# Antibody Fv variants against Salmonella FliS

The target is the flagellar secretion chaperone FliS from Salmonella typhimurium.

Target sequence: MYTASGIKAYAQVSVESAVMSASPHQLIEMLFDGANSALVRARLFLEQGDVVAKGEALSKAINIIDNGLKAGLDQEKGGEIATNLSELYDYMIRRLLQANLRNDAQAIEEVEGLLSNIAEAWKQISPKASFQESR

Starting Fv, numbered sequentially along each chain: VH: EVQLVQSGAEVKKPGSSVKVSCKASGGKFNRLIISWVRQAPGQGLEWMGVIIILLDKINYAQKFQGRVTITADESTSTAYMELSSLRSEDTAVYYCARGDFTSGDPFSAYWGQGTLVTVSS VL: NFMLTQPHSVSESPGKTVTISCTRSSGSDGSGPVQWYQQRPGSAPTTVIYENTKRASGVPDRFSGSIDSSSNSASLTISGLKTEDEADYYCQSFDSDLKEWVFGGGTKLTVL

Predicted structure:
Amino acid sequence: MYTASGIKAYAQVSVESAVMSASPHQLIEMLFDGANSALVRARLFLEQGDVVAKGEALSKAINIIDNGLKAGLDQEKGGEIATNLSELYDYMIRRLLQANLRNDAQAIEEVEGLLSNIAEAWKQISPKASFQESR
Amino acid sequence: EVQLVQSGAEVKKPGSSVKVSCKASGGKFNRLIISWVRQAPGQGLEWMGVIIILLDKINYAQKFQGRVTITADESTSTAYMELSSLRSEDTAVYYCARGDFTSGDPFSAYWGQGTLVTVSS
Amino acid sequence: NFMLTQPHSVSESPGKTVTISCTRSSGSDGSGPVQWYQQRPGSAPTTVIYENTKRASGVPDRFSGSIDSSSNSASLTISGLKTEDEADYYCQSFDSDLKEWVFGGGTKLTVL
């Protein structure tokens, strides 16, 4: 449900909003989707020359990465993996700040790719957490 | 440390509206997930809706769709629930409850003290 | 209508074990995880179990949650009952068709 190939699959998940309240794992999926959507919008605004909207979209993505994805890492249970992800999220934030200053669409696209890879891995380790999922 | 402090009790007439506040302190407000739950006297808990502040996403229980509005004000760290077109069966204690992305329970780890709303003619 | 059915009341003696059931109405797909809440008279609820089996912070390990997919039900089990466990208990799960959380009707636990 999280990692969608292409913008169409992502848009369908975003429109549903159905997953926003189901589980902690699905909430993290929503964070990945929100950040990616903001980055896609930022690239499109940049192509249109709308620097203000581009900046707002990048600020949204950075906020989701910092206050959602990074803040939600469980360092005690995640150990070295959680530490490596935290550092990767910090890199993404710095990269996006640079992209914002320099109007660098390629840097935005780089971070989109990194987020998509992490989101795919997150989806593949999804625990089953419902009456029906324990079947 | 996060605390949720709700506004005081209210007495309302049928057909009016009520807006209950839920002020969060401690932690970062934009990381919170705020749910609203009510409990009529002698009855069970009833979920009304939720706001995920970081994502600006709101979802309402179908029963209250069209009558309930949930909002948040990051500058005051306060969430609000407004219920319109009040009826006597809306008499209840209204709770806010919160979790966040950094806790083990993202939906209802902490509860406000409750706000009694009495609707009488 | 998605519903969670709980017994209205259960009772048991101190030191014994009680199980409170929470059964989901038939025909519903894609339910989310189950939570359990404790509510003492005059107080706000507090979380006991989240994500089916995980204890909330500060909850003793004598509280446990479980799922039985074959009967479409969840259970809260309290061992070593103490008089302080006397409270109302509510289960909660997610209705994926309506996109909303639903509470069970509540169970009053009496410790005699």
């Amino acid at each position: 449900m999280y990692t969608a190939s292409g913008i169409k699959a992502y848009a369908q998940v975003s429109v549903e909003s159905a997953v926003m309240s189901a589980s902690p794992h699905q909430l993290i999926e929503m964070l990945f989707d929100g950040a990616n959507s903001a980055l896609v919008r930022a690239r499109l605004f940049l192509e249109q020359g709308d620097v203000v909207a581009k900046g707002e979209a990048l600020s949204k993505a950075i906020n989701i990465i910092d206050n959602g994805l990074k803040a939600g890492l469980d360092q005690e249970k995640g150990g070295e993996i959680a530490t490596n992800l935290s550092e990767l999220y910090d890199y993404m934030i710095r990269r996006l700040l640079q992209a914002n200053l320099r109007n660098d669409a390629q840097a935005i696209e780089e971070v989109e790719g990194l987020l998509s890879n992490i989101a795919e891995a997150w989806k593949q380790i999804s625990p089953k957490a419902s009456f029906q999922e324990s079947r | 440390e996060v605390q949720l402090v709700q506004s005081g009790a209210e007495v309302k007439k049928p057909g009016s509206s009520v807006k209950v506040s839920c002020k969060a302190s401690g932690g970062k407000f934009n990381r919170l997930i705020i749910s609203w739950v009510r409990q009529a006297p002698g009855q069970g808990l009833e979920w009304m809706g939720v706001i995920i502040i970081l994502l600006d996403k709101i979802n309402y229980a179908q029963k209250f769709q069209g009558r309930v509005t949930i909002t948040a004000d990051e500058s005051t760290s306060t969430a609000y629930m407004e219920l319109s077109s009040l009826r006597s069966e809306d008499t209840a204690v209204y709770y806010c409850a919160r979790g966040d992305f950094t806790s083990g329970d993202p939906f209802s780890a902490y509860w406000g003290q409750g706000t009694l709303v009495t609707v009488s003619s | 209508n998605f519903m969670l059915t709980q017994p209205h009341s259960v009772s048991e003696s101190p030191g014994k074990t009680v199980t409170i059931s929470c059964t989901r109405s038939s025909g519903s797909d894609g339910s989310g995880p189950v939570q359990w809440y404790q509510q003492r008279p005059g107080s706000a609820p507090t979380t006991v179990i989240y994500e089916n089996t995980k204890r909330a912070s500060g909850v003793p390990d004598r509280f446990s949650g479980s799922i039985d997919s074959s009967s479409n039900s969840a259970s809260l089990t309290i061992s070593g009952l103490k008089t302080e466990d006397e409270a109302d208990y509510y289960c909660q799960s997610f209705d994926s068709d309506l996109k909303e959380w639903v509470f069970g009707g509540g169970t009053k636990l009496t410790v005699l």

Every structure here, and every call on whether a change helps, harms or preserves binding, is computed rather than measured.

## Step 1: VH P to S at position 106 and F to L at position 107

The S106/L107 pair is worth a look, because it is predicted to impair binding. VH P106 rests against target P24 and L27, whereas serine only grazes V19. VH L107 spreads from target S21 onto V19 and M20, the Fv shifts, and VH N30 loses its hydrogen bond to target N63. Losing proline's rigid, nonpolar ring may be the cost, though neither change is isolated. The start remains the parent.

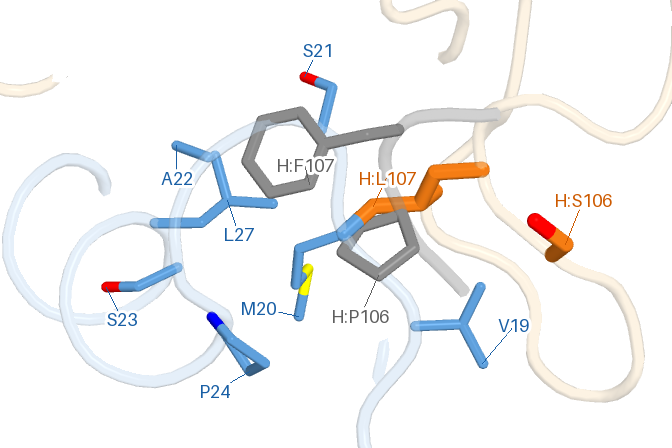
VH P106 to S and F107 to L, old side chains gray and new orange, with target V19 through P24 and L27 in blue. Dashes in these pictures mark polar contacts in a single prediction; the description keeps to bonds found in a majority of the models.

## Step 2: VL D to I at position 29

Entry — VL I29: no real change from the parent in predicted binding. Neither side chain holds a steady target contact from this CDR-L1 site, which may explain the tolerance, although the pose moves. The change is not kept.

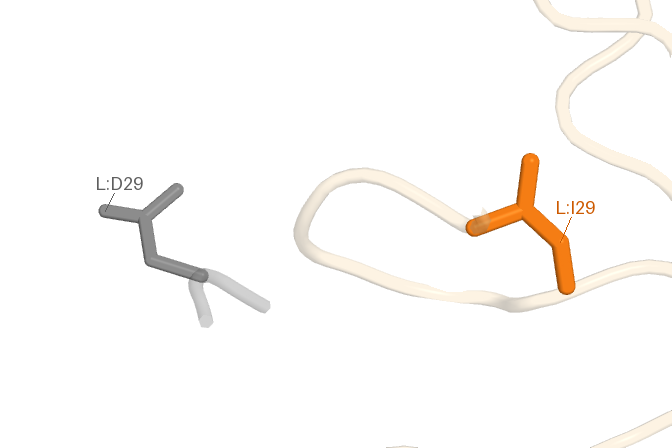
VL D29 to I, with the old binder overlaid on the new pose and no target residue near enough to draw.

## Step 3: VH R to L at position 31, P to I at 106 and F to Q at 107; VL K to W at 99

This variant is predicted to leave the Fv far less able to bind. In the parent, VH R31 hydrogen-bonds to target N67, which a leucine side chain cannot do, and VH P106 and F107 cover target S21, P24 and L27. VL K99 only brushes target E16. The variant cannot be placed reliably, so the cause is uncertain. The parent stays.

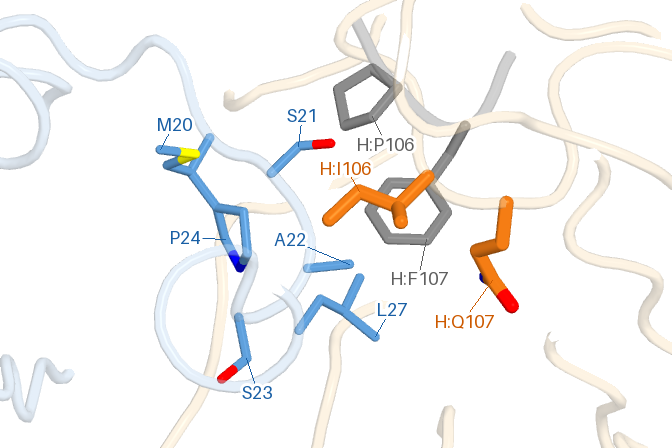
VH P106 to I and F107 to Q, with target M20 through P24 and L27.

## Step 4: VL P to Y at position 33

VL Y33 merits a look, because it sharply impairs modelled binding. The CDR-L1 proline sits against target S23. A bulky tyrosine may not fit with the rest of this parent, but there is no dependable pose to confirm that. The change is dropped.

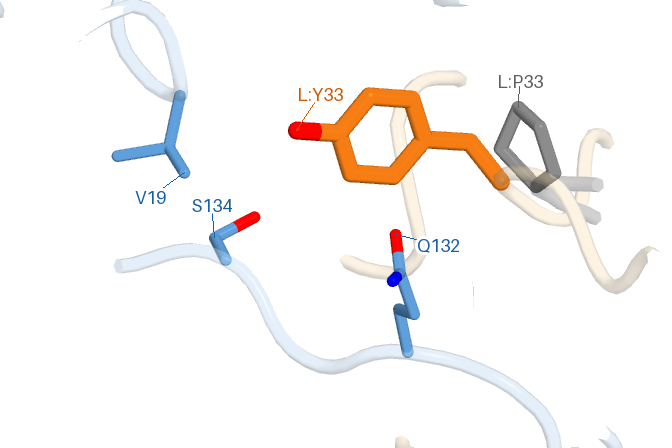
VL P33 to Y, with the old binder overlaid on the new pose, and target V19, Q132 and S134.

## Step 5: VH R to N at position 31 and P to A at 106; VL G to S at 32 and N to D at 52

Entry — VH N31/A106 with VL S32/D52: a large predicted regression from the parent. VL G32 and N52 only skim the target, so shortening VH R31 and removing the VH P106 ring are likelier causes. No trustworthy pose emerges to test this, and the parent stays.

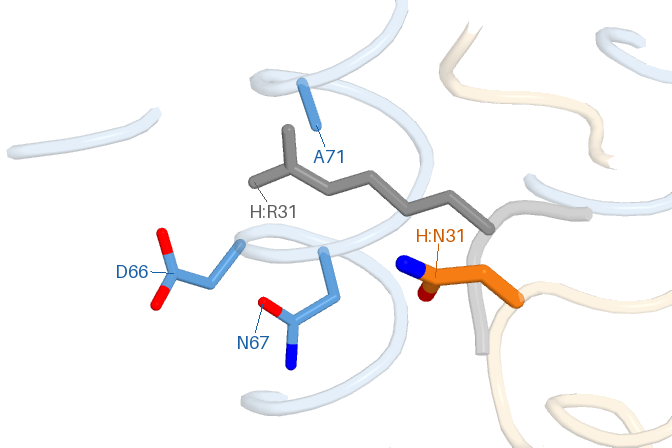
VH R31 to N, with target D66, N67 and A71.

## Step 6: VH R to Q at position 31 and K to L at 57; VL G to S at 32 and F to Y at 94

This variant is expected to bind less well. VH Q31 still hydrogen-bonds to target N67 but loses A71, and VH L57 stays peripheral. VL S32 gains a backbone hydrogen bond to target S130, while VL Y94 leaves target S21 and A22 for Q26. In the shifted pose, VH D56 forms a salt bridge with target K60, apparently too little to offset the lost contacts. Nothing is kept.

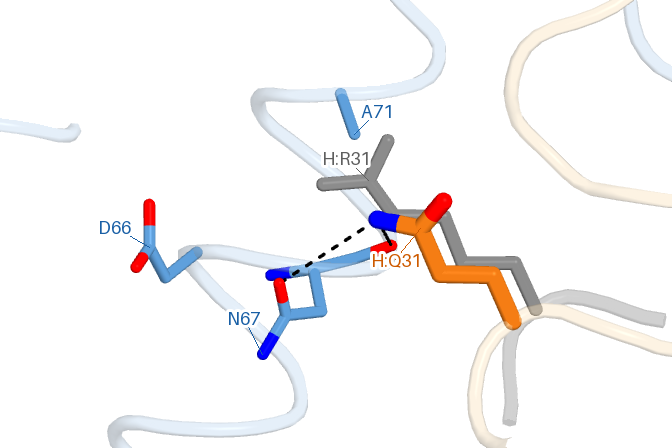
VH R31 to Q, with target D66, N67 and A71.

## Step 7: VL D to I at position 29 and G to S at position 32

The I29/S32 pair is worth noting, because it hardly moves predicted binding. VL I29 finds no lasting contact, and VL S32, like the glycine, only grazes target A22. Both seem marginal to the interface here, despite a shifted pose. The parent stays.

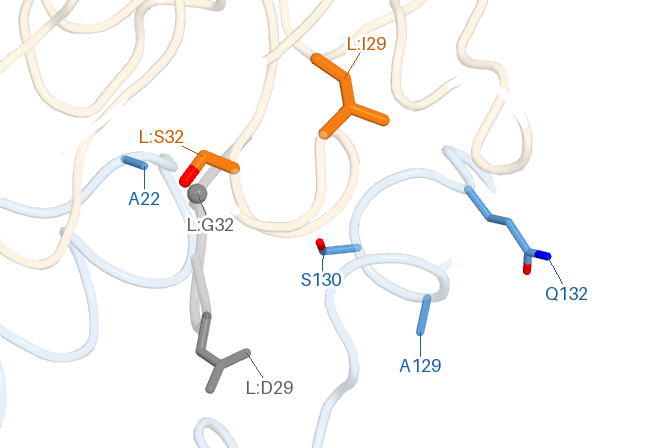
VL D29 to I and G32 to S, with target A22, A129, S130 and Q132.

## Step 8: VH T to Q at position 102; VL S to T at position 31

Entry — VH Q102 with VL T31: computed binding about level with the parent. The longer glutamine moves from target A71 to G72 and hydrogen-bonds to the L73 backbone. VL T31 turns a glancing contact with target S130 into backbone hydrogen bonds to S130 and Q132. Meanwhile VH F101 and P106 lose target L27, perhaps cancelling the gains. Neither change is kept.

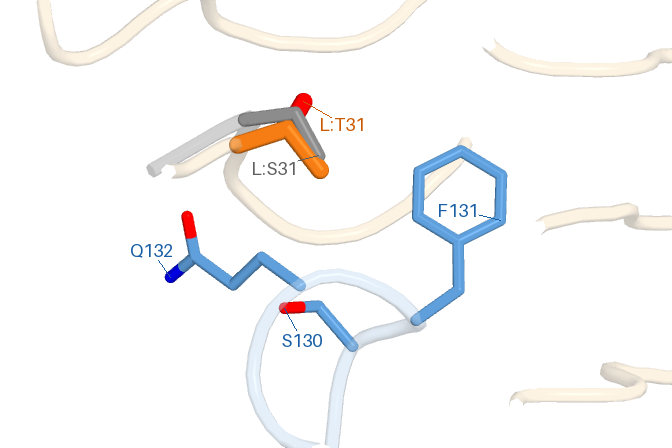
VL S31 to T, with target S130, F131 and Q132.

## Step 9: VH I to W at position 52 and F to V at 101; VL G to I at 30 and W to L at 101

This variant is predicted to leave the Fv less able to bind. VH I52 lies on target M20 and M30, while the larger tryptophan covers V19, L27, M30 and L31. VH V101 gives up target L27, L31 and G68 for V15. VL L101 trades target S21 and A22 for S17, and VL I30 makes no steady contact. The Fv docks differently, plausibly because bulk is redistributed across its central contacts. The parent stays.

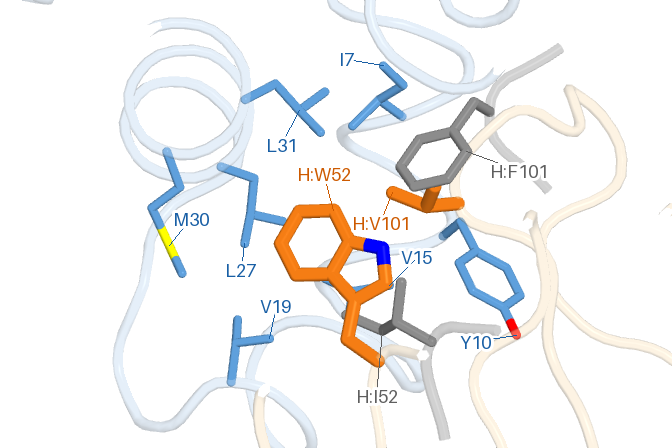
VH I52 to W and F101 to V, with target residues including V15, V19, L27, M30 and L31.

## Step 10: VH F to V at position 101 and G to E at 104; VL D to I at 29 and P to Y at 33

This combination is worth a look, because it leaves predicted binding about the same. VH V101 keeps target L27 but loses L31 and G68, and VH E104 adds a salt bridge to target K77. VL I29 stays clear, while VL Y33 hydrogen-bonds to the target backbone from V19 to S21. Tyrosine is costly alone in step 4, so the smaller VH 101 or the salt bridge may compensate. The parent stays.

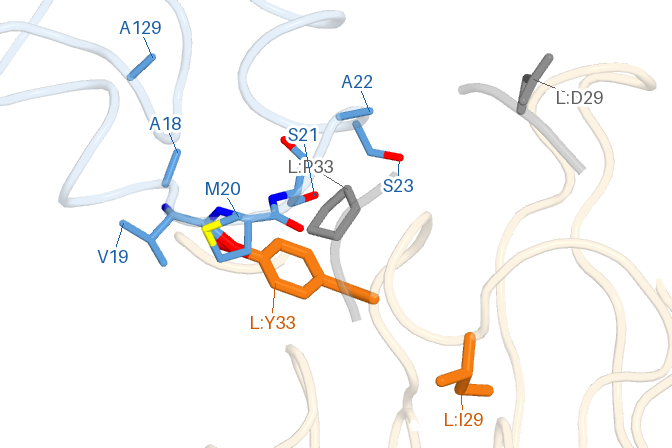
VL P33 to Y and D29 to I, with target A18 through S23 and A129.

## Step 11: VL P to Y at position 33 and F to W at position 94

Entry — VL Y33/W94: a predicted regression from the parent. VL Y33 retains target S23 and hydrogen-bonds to the A129 backbone. VL W94 keeps target S21 but trades A22 for A18 and M20, and VL W101 also loses target A22. Together the larger rings may pull the Fv out of register with this loop. Neither is kept.

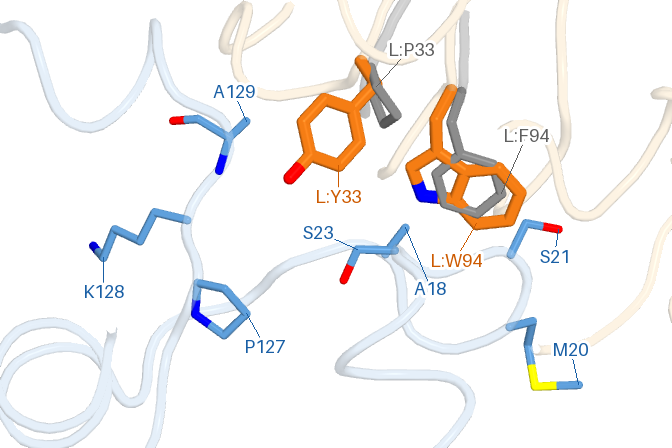
VL P33 to Y and F94 to W, with the old binder overlaid on the new pose, and target residues including M20, S21, S23 and A129.

## Step 12: VL F to W at position 94

The VL W94 variant is expected to bind about as well as the parent. In CDR-L3, tryptophan keeps target S21 and A22 and adds V19 and M20. The pose shifts, however, and VH I33 and F101 lose target L27, which may offset the broader coverage. Phenylalanine stays.

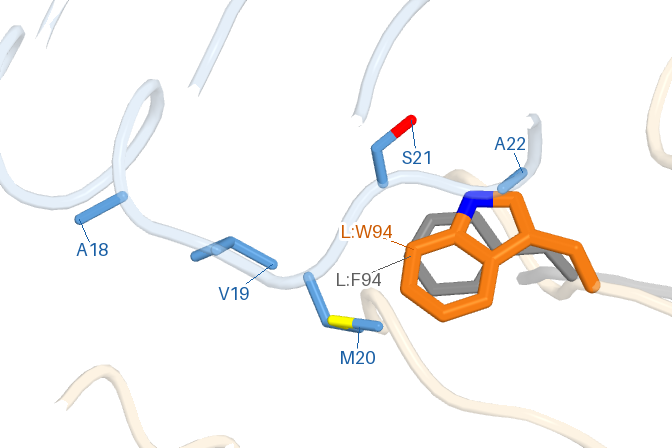
VL F94 to W, with target A18 through A22.

## Step 13: VH N to V at position 30 and F to I at 101; VL G to S at 32 and P to Y at 33

This combination deserves a look, because it improves predicted binding. VH V30 exchanges a hydrogen bond to target N63 for packing against N67. VH I101 loses target G68 but holds L27 and L31, nonpolar partners suited to isoleucine. VL Y33 lies on target S23 and P24, and VL S32 has no steady contact. As in step 10, a smaller VH 101 may help accommodate the tyrosine, though no change can be credited alone. This variant becomes the parent.

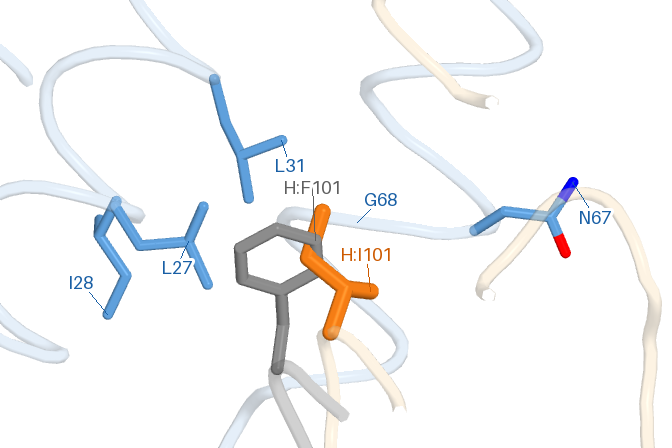
VH F101 to I, with target L27, I28, L31, N67 and G68.

## Step 14: VH K to T at position 57; VL N to D at position 52

Entry — VH T57 with VL D52: a predicted improvement on the parent. VH T57 grazes target M30, as lysine does, and also A18. VL D52 newly brushes target F131. Both changes make the Fv's net charge more negative, but such faint contacts do not explain the gain. Both carry forward.

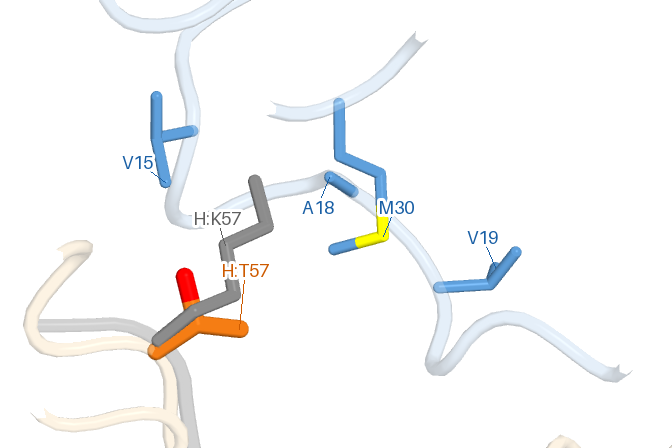
VH K57 to T, with target V15, A18, V19 and M30.

## Step 15: VH D to H at position 105

The VH H105 variant is predicted to leave the Fv slightly better able to bind. Neither residue steadily touches the target, but VH F107 gains target S23 and VL Y33 gains target K128, suggesting an indirect effect through CDR-H3. The change is kept.

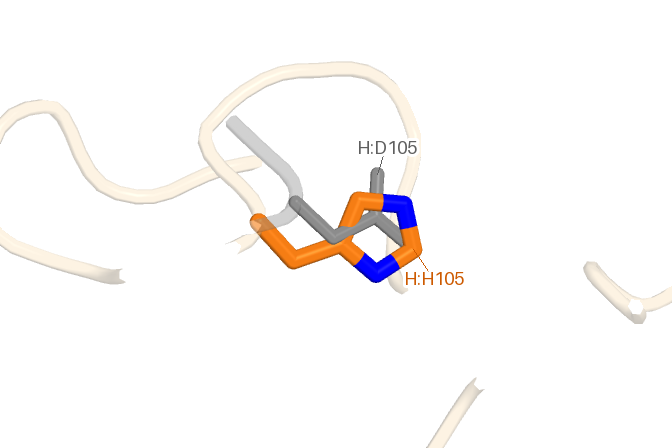
VH D105 to H, with no target residue near enough to draw.

## The resulting Fv and what the predictions favor

The best design combines steps 13, 14 and 15. It has a confidently modelled interface and is predicted to bind far better than the start.

Final sequence: VH: EVQLVQSGAEVKKPGSSVKVSCKASGGKFVRLIISWVRQAPGQGLEWMGVIIILLDTINYAQKFQGRVTITADESTSTAYMELSSLRSEDTAVYYCARGDITSGHPFSAYWGQGTLVTVSS VL: NFMLTQPHSVSESPGKTVTISCTRSSGSDGSSYVQWYQQRPGSAPTTVIYEDTKRASGVPDRFSGSIDSSSNSASLTISGLKTEDEADYYCQSFDSDLKEWVFGGGTKLTVL

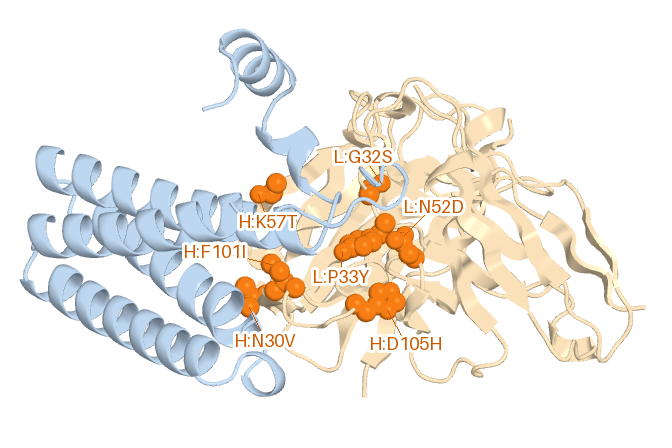
The final complex, with FliS pale blue, the Fv pale orange and side chains that differ from the start as orange spheres.

The predictions favor nonpolar side chains against the target's helical L27, M30, L31 and I64, supplied by VH I33, I52, L54, L55, I101 and P106. Target N67 takes hydrogen bonds from the long donors VH K28 and R31. The target loop from S21 to S23 is covered by aromatics: VH F107 and VL Y33, F94 and W101. VL Y33 depends on context, avoiding a predicted loss only in variants that also have a smaller aliphatic residue at VH 101.

The predictions argue against replacing VH R31, I52, P106 or F107, or VL W101, although each is changed only alongside others. They also give no reward for extra contacts at the rim when these come at the expense of packing on target L27.